A minibinder against a Paenibacillus DUF2691 protein

The starting design was a helical minibinder of 69 residues, set across several strands and their neighbouring loops on a DUF2691 domain-containing protein from Paenibacillus. All structures and outcomes here reflect how a prediction model saw the interface, and none was measured in a laboratory.

Target sequence: MKRGISFLLPDPYGTPLADLLSPVELTAYNWLVDGVESYVLEEDGLGPPLFQNPDEMTDGGRFKERIGTGRHYLIFVDIKAFPAGSTVQEVTNYEQFKACSCELALIIVDSVYAALYCKDQELLARLETNAVERGYENVVSITDDNDFRTRLAVF

Starting binder: SSKVERILAEVAELAEEMLDVPIGRAFRRLFSYFSRKAAAAGITATAEEERERRRRVLNIIYKARERNR

A model of the two together, with the target as the first chain:
């Protein structure tokens, strides 16, 4: 059973979250953004934080607008998607991910290492295709047999 | 102009020595260094000030790497 994909993000350019999540109907979800270090990238360095209030649920419309505008430098990303109207629960490992309404989890570490979990297999296939077409390196499946991750969180 | 600015200048020097370290690991070490020096100087911070200090340390690391790319 496929759990997700892992890949290497390229050097910062444009709006990497919007790019990698482009197959997702972002407005169908509320987005929990937790423990992140990501910034608007300005000509002379890192600008303001991309996300103002960590640990806050963000509606899909606001999330879409925020990740789709400007230039961003992602360092640590911990984002979980819950279908609108569903119960939000803590997700820090795959067992919790499976057991709750969370449909998608994105973890980025050190600006480069990305893991993207998705329960919907058709959407996951589209996310994988998108990653390959954008030229992300080392796109591989995360499966029941190869996933030794103990935490589904940045910290 | 302040003790904070002096500590950040020290962080900038140390960042030049950590160009081959993953950015998250460099941040952990350098922000720990900053935090220890700030505590020794009796400098406190609100949560918002602490977030800005994290941004400033990360920006120092980012710029060091951009200069040496």
């Amino acid at each position: 059973m496929k759990r997700g994909i892992s890949f290497l993000l390229p050097d910062p350019y444009g709006t990497p979250l919007a790019d990698l999540l482009s197959p997702v109907e972002l407005t169908a979800y509320n987005w929990l953004v937790d423990g992140v270090e990501s910034y608007v990238l300005e000509e002379d360095g890192l600008g303001p934080p991309l996300f103002q209030n960590p640990d806050e649920m963000t509606d899909g419309g606001r999330f879409k607008e925020r990740i789709g505008t400007g230039r961003h430098y992602l360092i640590f990303v911990d984002i979980k998607a819950f279908p609108a109207g569903s119960t939000v629960q803590e997700v820090t490992n795959y067992e919790q991910f499976k057991a709750c309404s969370c449909e998608l989890a994105l973890i980025i570490v050190d600006s480069v290492y990305a893991a993207l979990y998705c329960k919907d297999q058709e959407l996951l296939a589209r996310l994988e295709t998108n990653a390959v077409e954008r030229g992300y390196e080392n796109v591989v499946s995360i499966t029941d047999d190869n996933d030794f991750r103990t935490r589904l969180a940045v910290f | 102009s302040s003790k904070v600015e002096r500590i950040l200048a020290e962080v900038a020097e140390l960042a030049e020595e950590m160009l081959d370290v993953p950015i998250g690991r460099a941040f952990r070490r350098l922000f720990s260094y900053f935090s220890r020096k700030a505590a020794a100087a009796g400098i406190t911070a609100t949560a918002e000030e602490e977030r800005e200090r994290r941004r400033r340390v990360l920006n120092i690391i980012y710029k060091a790497r951009e200069r040496n790319r």

Around the start of the binder's second helix, Pro22, Ile23 and Gly24 gathered at the target's Asp110. The third helix supplied most of the remaining contacts, lying along the target's strand residues Glu37, Tyr39 and Leu41 and its loop from Asp44 to Leu46. Every edit below was made in the binder.

Trial 1. Gly24 was changed to Met and Arg51 to Tyr. The glycine backbone had hydrogen-bonded to the target's Asp110, and the arginine to the backbone of target Gln52. The calculation disfavored the pair. Met24 reached target Phe76 and Tyr51 met Pro49, but binder Pro22 left Asp110, and Ile23, now making the backbone bond to Asp110, left Tyr73. The added side chain at 24 may have displaced the helix tip.

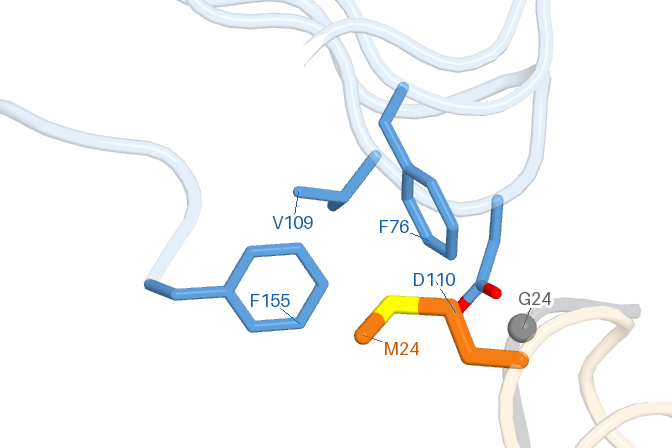
Gly24 to Met near target Phe76, Asp110 and Phe155, with the old residue gray, the new one orange and the target's residues blue. In every panel, a dashed line is a polar contact in that particular model; the discussion ignores those that don't recur across predictions.

Trial 2. Leu58, which lay against the target's Glu37, Tyr39 and Ile75, became Ala. This came out ahead in the prediction and became the baseline. Ala58 touched only Tyr39, yet binder Phe27, Arg28 and Arg55 gained contacts with target Glu37, Phe76 and Gly47, respectively. The leucine had probably propped the surfaces apart, and a methyl group let the helices settle.

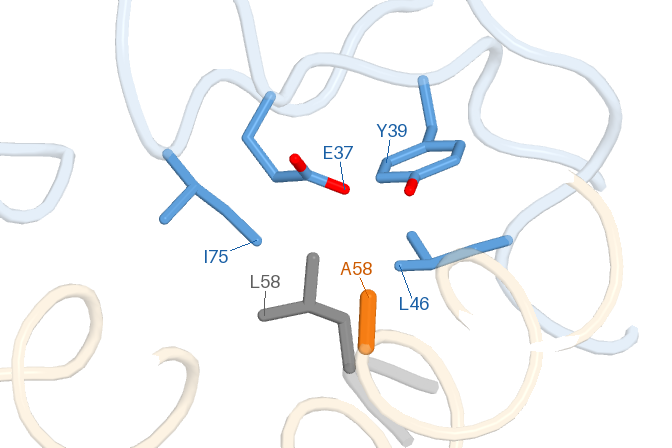
Leu58 to Ala beside target Glu37, Tyr39 and Ile75.

Trial 3. The edits were Arg51 to Gln and Glu66 to Met, both on the third helix, where neither residue had a persistent target contact in the baseline. The design ranked higher, and both were kept. Gln51 rested on target Pro49, while Met66 made no lasting contact. The glutamine offers the more visible explanation, though the two were not tested separately.

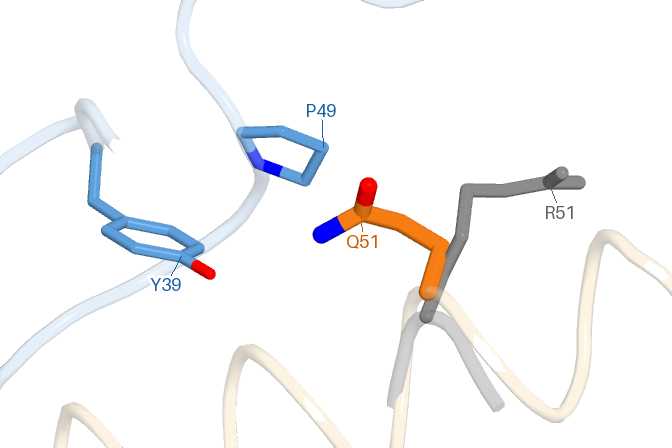
Arg51 to Gln with target Tyr39 and Pro49.

Trial 4. Tyr62, nestled among the target's Leu41, Gly45, Leu46 and Tyr73, was replaced by Phe. The ranking was essentially unchanged, and the baseline kept Tyr. Phe62 had the same neighbours, suggesting that the ring did the work in this largely nonpolar patch and the hydroxyl added little.

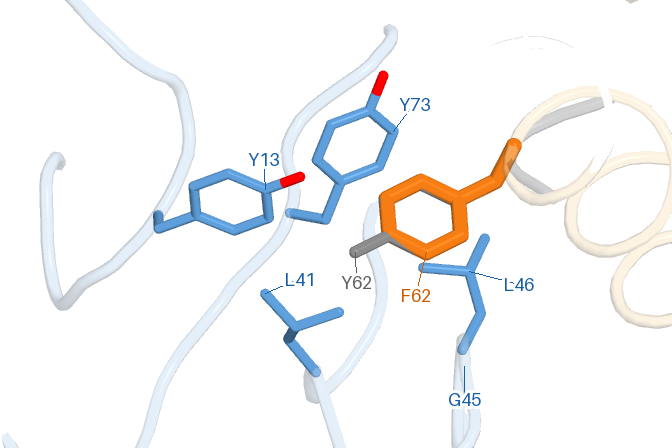
Tyr62 to Phe among target Leu41, Gly45, Leu46 and Tyr73.

Trial 5. Ile23 went to Val, Arg28 to Leu and Arg69 to Gln. Ile23 had touched the target's Tyr73, Ile75 and Asp110. Arg28 had lain on Phe76 and Phe155 and hydrogen-bonded to the Val154 backbone, while Arg69, at the binder's end, had no stable partner. The calculation favored the set, and all three entered the baseline. Val23 retained only Asp110, Leu28 kept both phenylalanines, and Gln69 stayed free. Leucine plausibly suited that aromatic surface better than a charged group, and valine may have eased crowding.

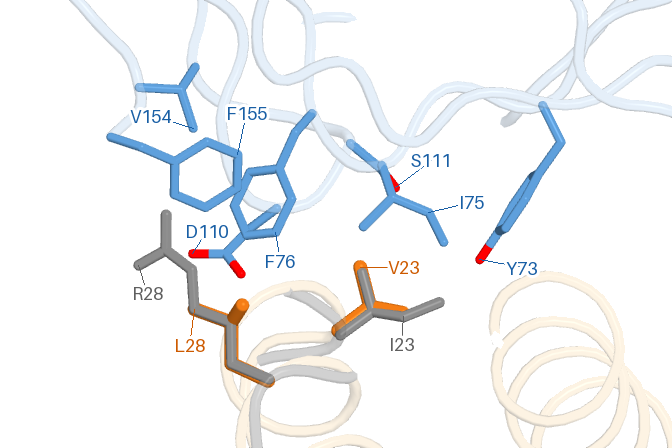
Ile23 to Val and Arg28 to Leu near target Ile75, Phe76, Asp110 and Phe155.

Trial 6. Arg54 to Gln, Tyr62 to Leu and Lys63 to Gln were made together. The old residues had provided, in order, a salt bridge to target Glu37, the ring beside Leu41, and a hydrogen bond to the Asp44 backbone. The combination was expected to reduce affinity. Gln63 preserved its bond, but Gln54 only grazed Glu37 and Tyr39, and Leu62 traded Leu41 and Gly45 for Tyr13. A hydrogen bond from binder Gln51 to Tyr39 also disappeared. Losing the charge pair, the ring or both was the likely cost.

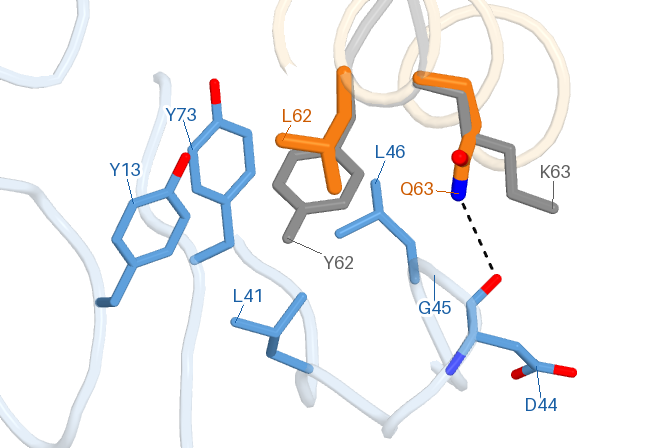
Tyr62 to Leu and Lys63 to Gln with target Tyr13, Leu41, Asp44, Leu46 and Tyr73.

Trial 7. Val23 returned to Ile, Arg55 became Lys and Tyr62 became Glu. Val23 had touched target Asp110 and Tyr62 had covered the Leu41 patch, while Arg55 had lain along Tyr39 and Gly47, hydrogen-bonding to Tyr39 and the Leu46 backbone. This design ranked far lower. The model could not place it reliably, so there were no contacts to interpret. A carboxylate facing a nonpolar patch is a reasonable suspect, though it cannot be singled out.

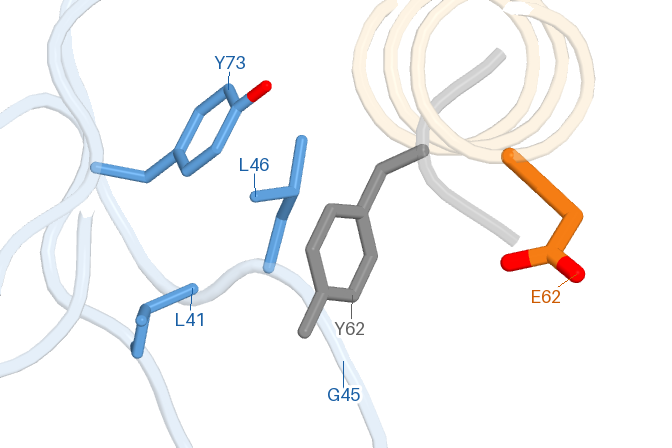
Tyr62 to Glu with target Leu41, Gly45, Leu46 and Tyr73.

Trial 8. Pro22, next to target Asp110, was changed to Ser, and Leu28, against Phe76 and Phe155, to Tyr. The pair came out far behind in the prediction. Ser22 made no consistent contact, and Tyr28 left Phe155, reaching Ile75 and hydrogen-bonding to Glu37 while still touching Phe76. The baseline's bond from the binder's Arg25 backbone to Asp110 was lost too. A looser loop or the larger ring may have unseated the helix tip.

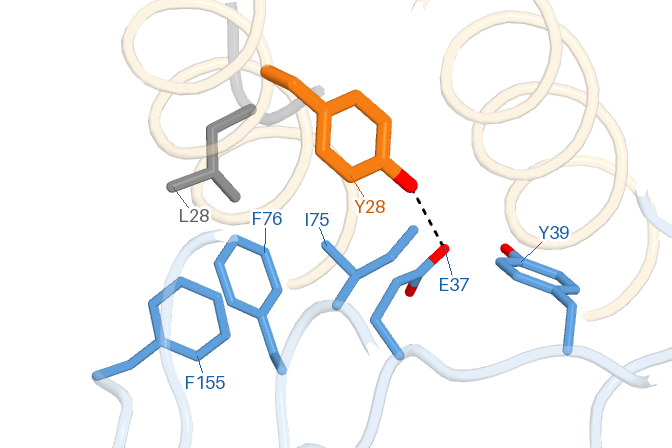
Leu28 to Tyr among target Glu37, Ile75, Phe76 and Phe155.

Trial 9. The sole edit was Val23 to Tyr, at a position touching the target's Asp110. It was strongly disfavored by the calculation. The ring lay against Tyr73 and Ile75 and gave up Asp110. Since isoleucine had reached all three, the tyrosine was probably too bulky to fit with the helix tip properly seated.

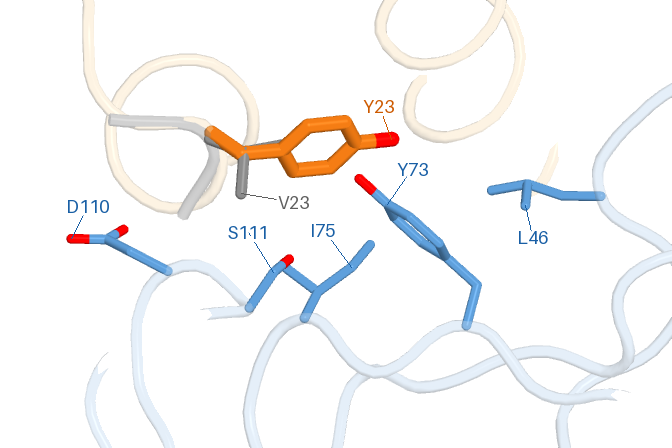
Val23 to Tyr near target Tyr73, Ile75 and Asp110.

Trial 10. Gly24 and Lys63 both became Asp. The former had bonded through its backbone to target Asp110, the latter to the backbone of Asp44. Predicted affinity fell sharply. Asp24 pressed against Ile75, Phe76 and Val109, with its charge close to that of Asp110. Binder Val23 gained a backbone bond to Asp110, but those from positions 24 and 25 vanished, and Asp63 lost its partner. Repulsion from the target's aspartates could have hurt at both sites.

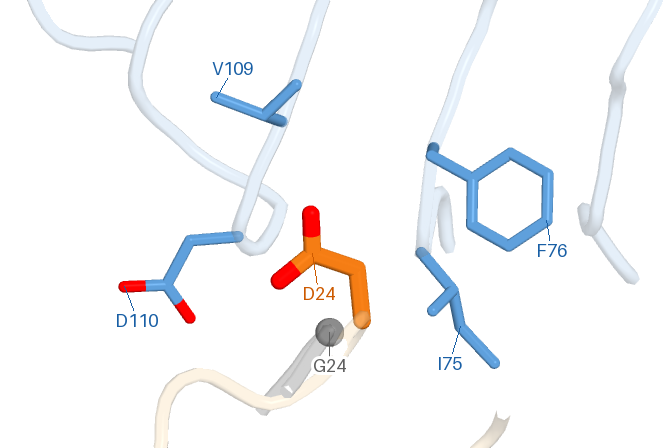
Gly24 to Asp beside target Ile75, Phe76, Val109 and Asp110.

Trial 11. Gly24 to Ile was paired with Arg54 to Phe, altering a backbone partner of target Asp110 and the salt bridge to Glu37. The result ranked much lower. Ile24 kept the backbone bond and met Phe76 and Phe155, but binder Leu28 lost Phe76 and Arg25 lost Asp110. Phe54 merely brushed Glu37 and Tyr39, and Gln51 no longer bonded to Tyr39. The isoleucine seemed to displace its neighbours, while a phenyl ring could not replace the charge pair.

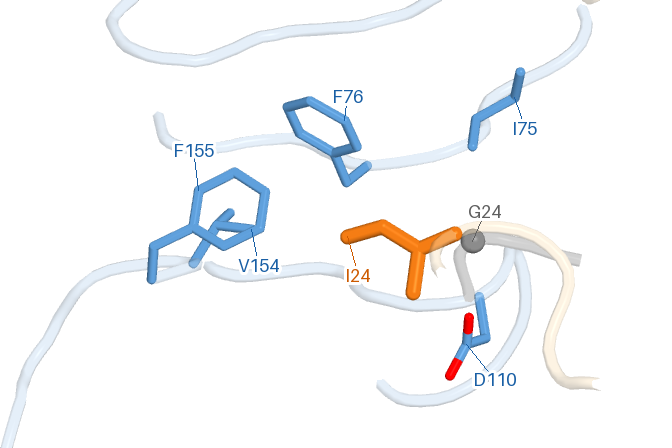
Gly24 to Ile with target Phe76, Asp110 and Phe155.

Trial 12. Leu28 went back to Arg and Ala58 back to Leu. They had been resting on the target's two phenylalanines, Phe76 and Phe155, and on Tyr39, respectively. The prediction put this well behind the baseline. Leu58 regained Glu37 and Ile75, yet Arg28 scarcely reached Phe155 and the binder's Arg25 lost its bond to Asp110. This fitted the idea from trial 2 that bulk at 58 held the second helix away.

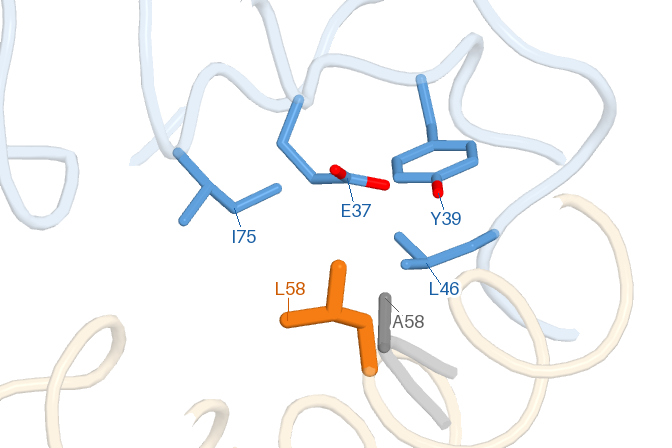
Ala58 to Leu beside target Glu37, Tyr39 and Ile75.

Trial 13. Leu28 became Ser, Asn59 His and Tyr62 Lys. Leu28 had covered target Phe76 and Phe155, Asn59 had touched Leu46 and hydrogen-bonded to its backbone, and Tyr62 had filled the adjoining patch. The calculation heavily disfavored the set. Ser28 hardly reached either phenylalanine, His59 touched Gly45 and Leu46 without the bond, and Lys62 kept only Leu46 and Tyr73. Binder Lys63 also released Asp44. Both ends of the interface had apparently loosened.

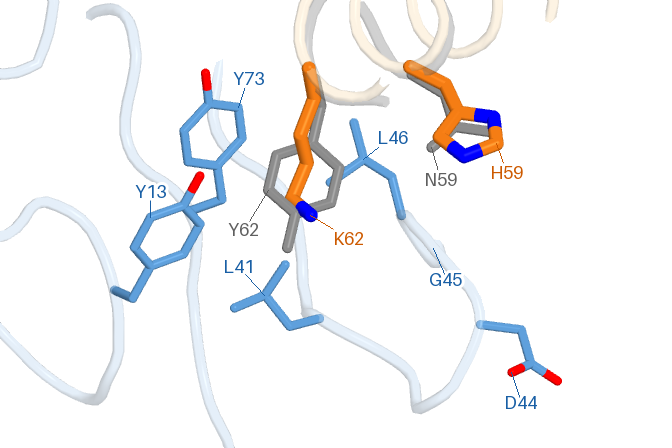
Tyr62 to Lys and Asn59 to His with target Leu41, Gly45, Leu46 and Tyr73.

Trial 14. Gly24, bonded to target Asp110, was changed to Val, and Lys63, bonded to the Asp44 backbone, to His. A large drop in affinity was expected. Both bonds survived, and Val24 added contacts with Ile75, Phe76 and Val109. However, binder Pro22 and Arg25 lost Asp110, and Leu28 lost Phe76. Crowding at 24 was again the likelier cause, although that position was never edited alone.

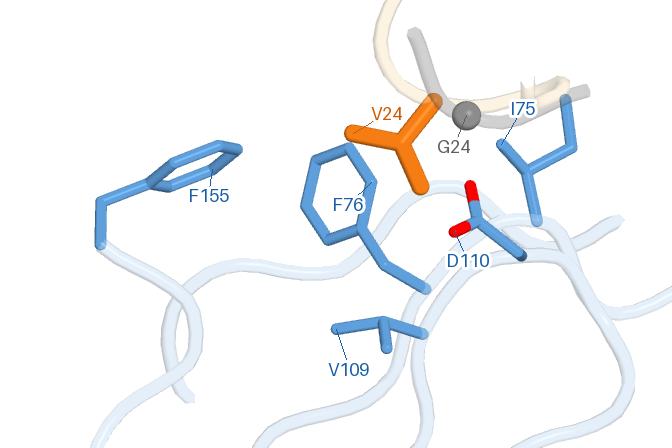
Gly24 to Val among target Ile75, Phe76, Val109 and Asp110.

Trial 15. Asn59, which touched target Leu46 and hydrogen-bonded to its backbone, was replaced by Trp. The edit ranked lower. Trp59 lay on Gly45 and Leu46 without that bond, while binder Tyr62 lost both those residues and Lys63 lost Asp44. The indole probably pushed the target loop away from the helix.

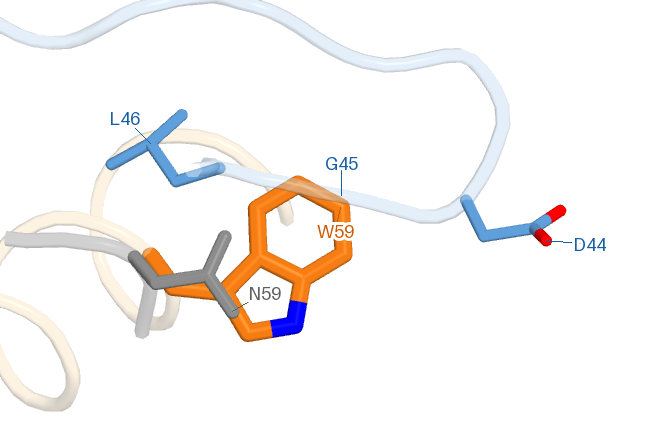
Asn59 to Trp against target Asp44, Gly45 and Leu46.

Trial 16. Arg55 to Val, Asn59 to Met and Tyr62 to Lys changed successive turns of the third helix. Arg55 and Asn59 had both bonded to the target's Leu46 backbone, Arg55 also to Tyr39, and Tyr62 had spanned Leu41, Gly45, Leu46 and Tyr73. The design came out far behind in the prediction. Val55 touched Tyr39 and Leu46, Met59 only Leu46, and Lys62 just Leu41 and Tyr73. Their hydrogen bonds were gone, as were those of binder Gln51 and Lys63. Nonpolar contact apparently could not replace a polar hold on the loop.

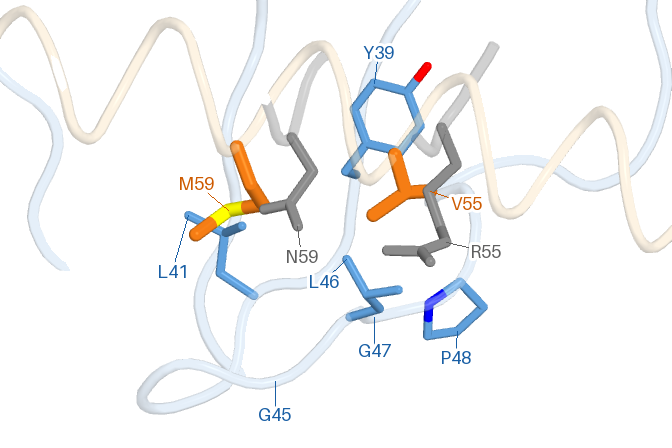
Arg55 to Val and Asn59 to Met near target Tyr39, Leu46 and Gly47.

The best design was the baseline from trial 5, carrying Ile23 to Val, Arg28 to Leu, Arg51 to Gln, Leu58 to Ala, Glu66 to Met and Arg69 to Gln. It ranked far above the start, and its interface was predicted with confidence.

Final binder: SSKVERILAEVAELAEEMLDVPVGRAFLRLFSYFSRKAAAAGITATAEEEQERRRRVANIIYKARMRNQ

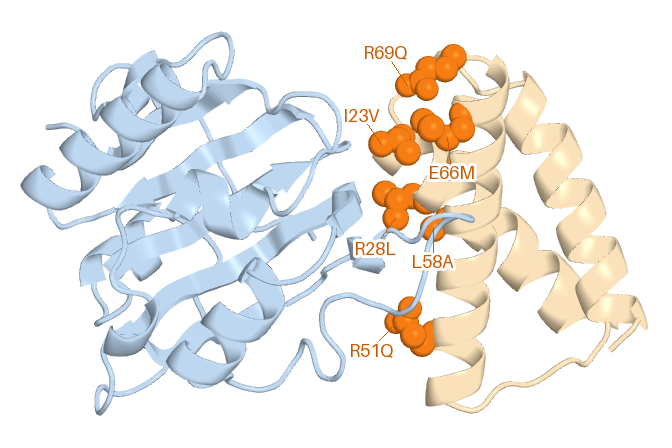
The final complex, with the target pale blue, the binder pale orange and side chains that differ from the start as orange spheres.

For this target, the predictions favor a binder that sits close, with small residues where the surfaces meet. On the second helix, that means Pro22, Val23 and Gly24, letting the backbone at 24 and 25 bond to target Asp110, and a leucine at 28 against Phe76 and Phe155. On the third, they favor Ala58 and Gln51 by target Tyr39, Arg54 paired with Glu37, hydrogen-bond donors at 55, 59 and 63 for the backbone of the Asp44 to Leu46 loop, and Tyr or Phe at 62. The single edits argue against bulk at 23, 58 and 59. The combined edits, less decisively, argue against any side chain at 24, a charge at 62, and acidic residues facing the target's Asp44 or Asp110.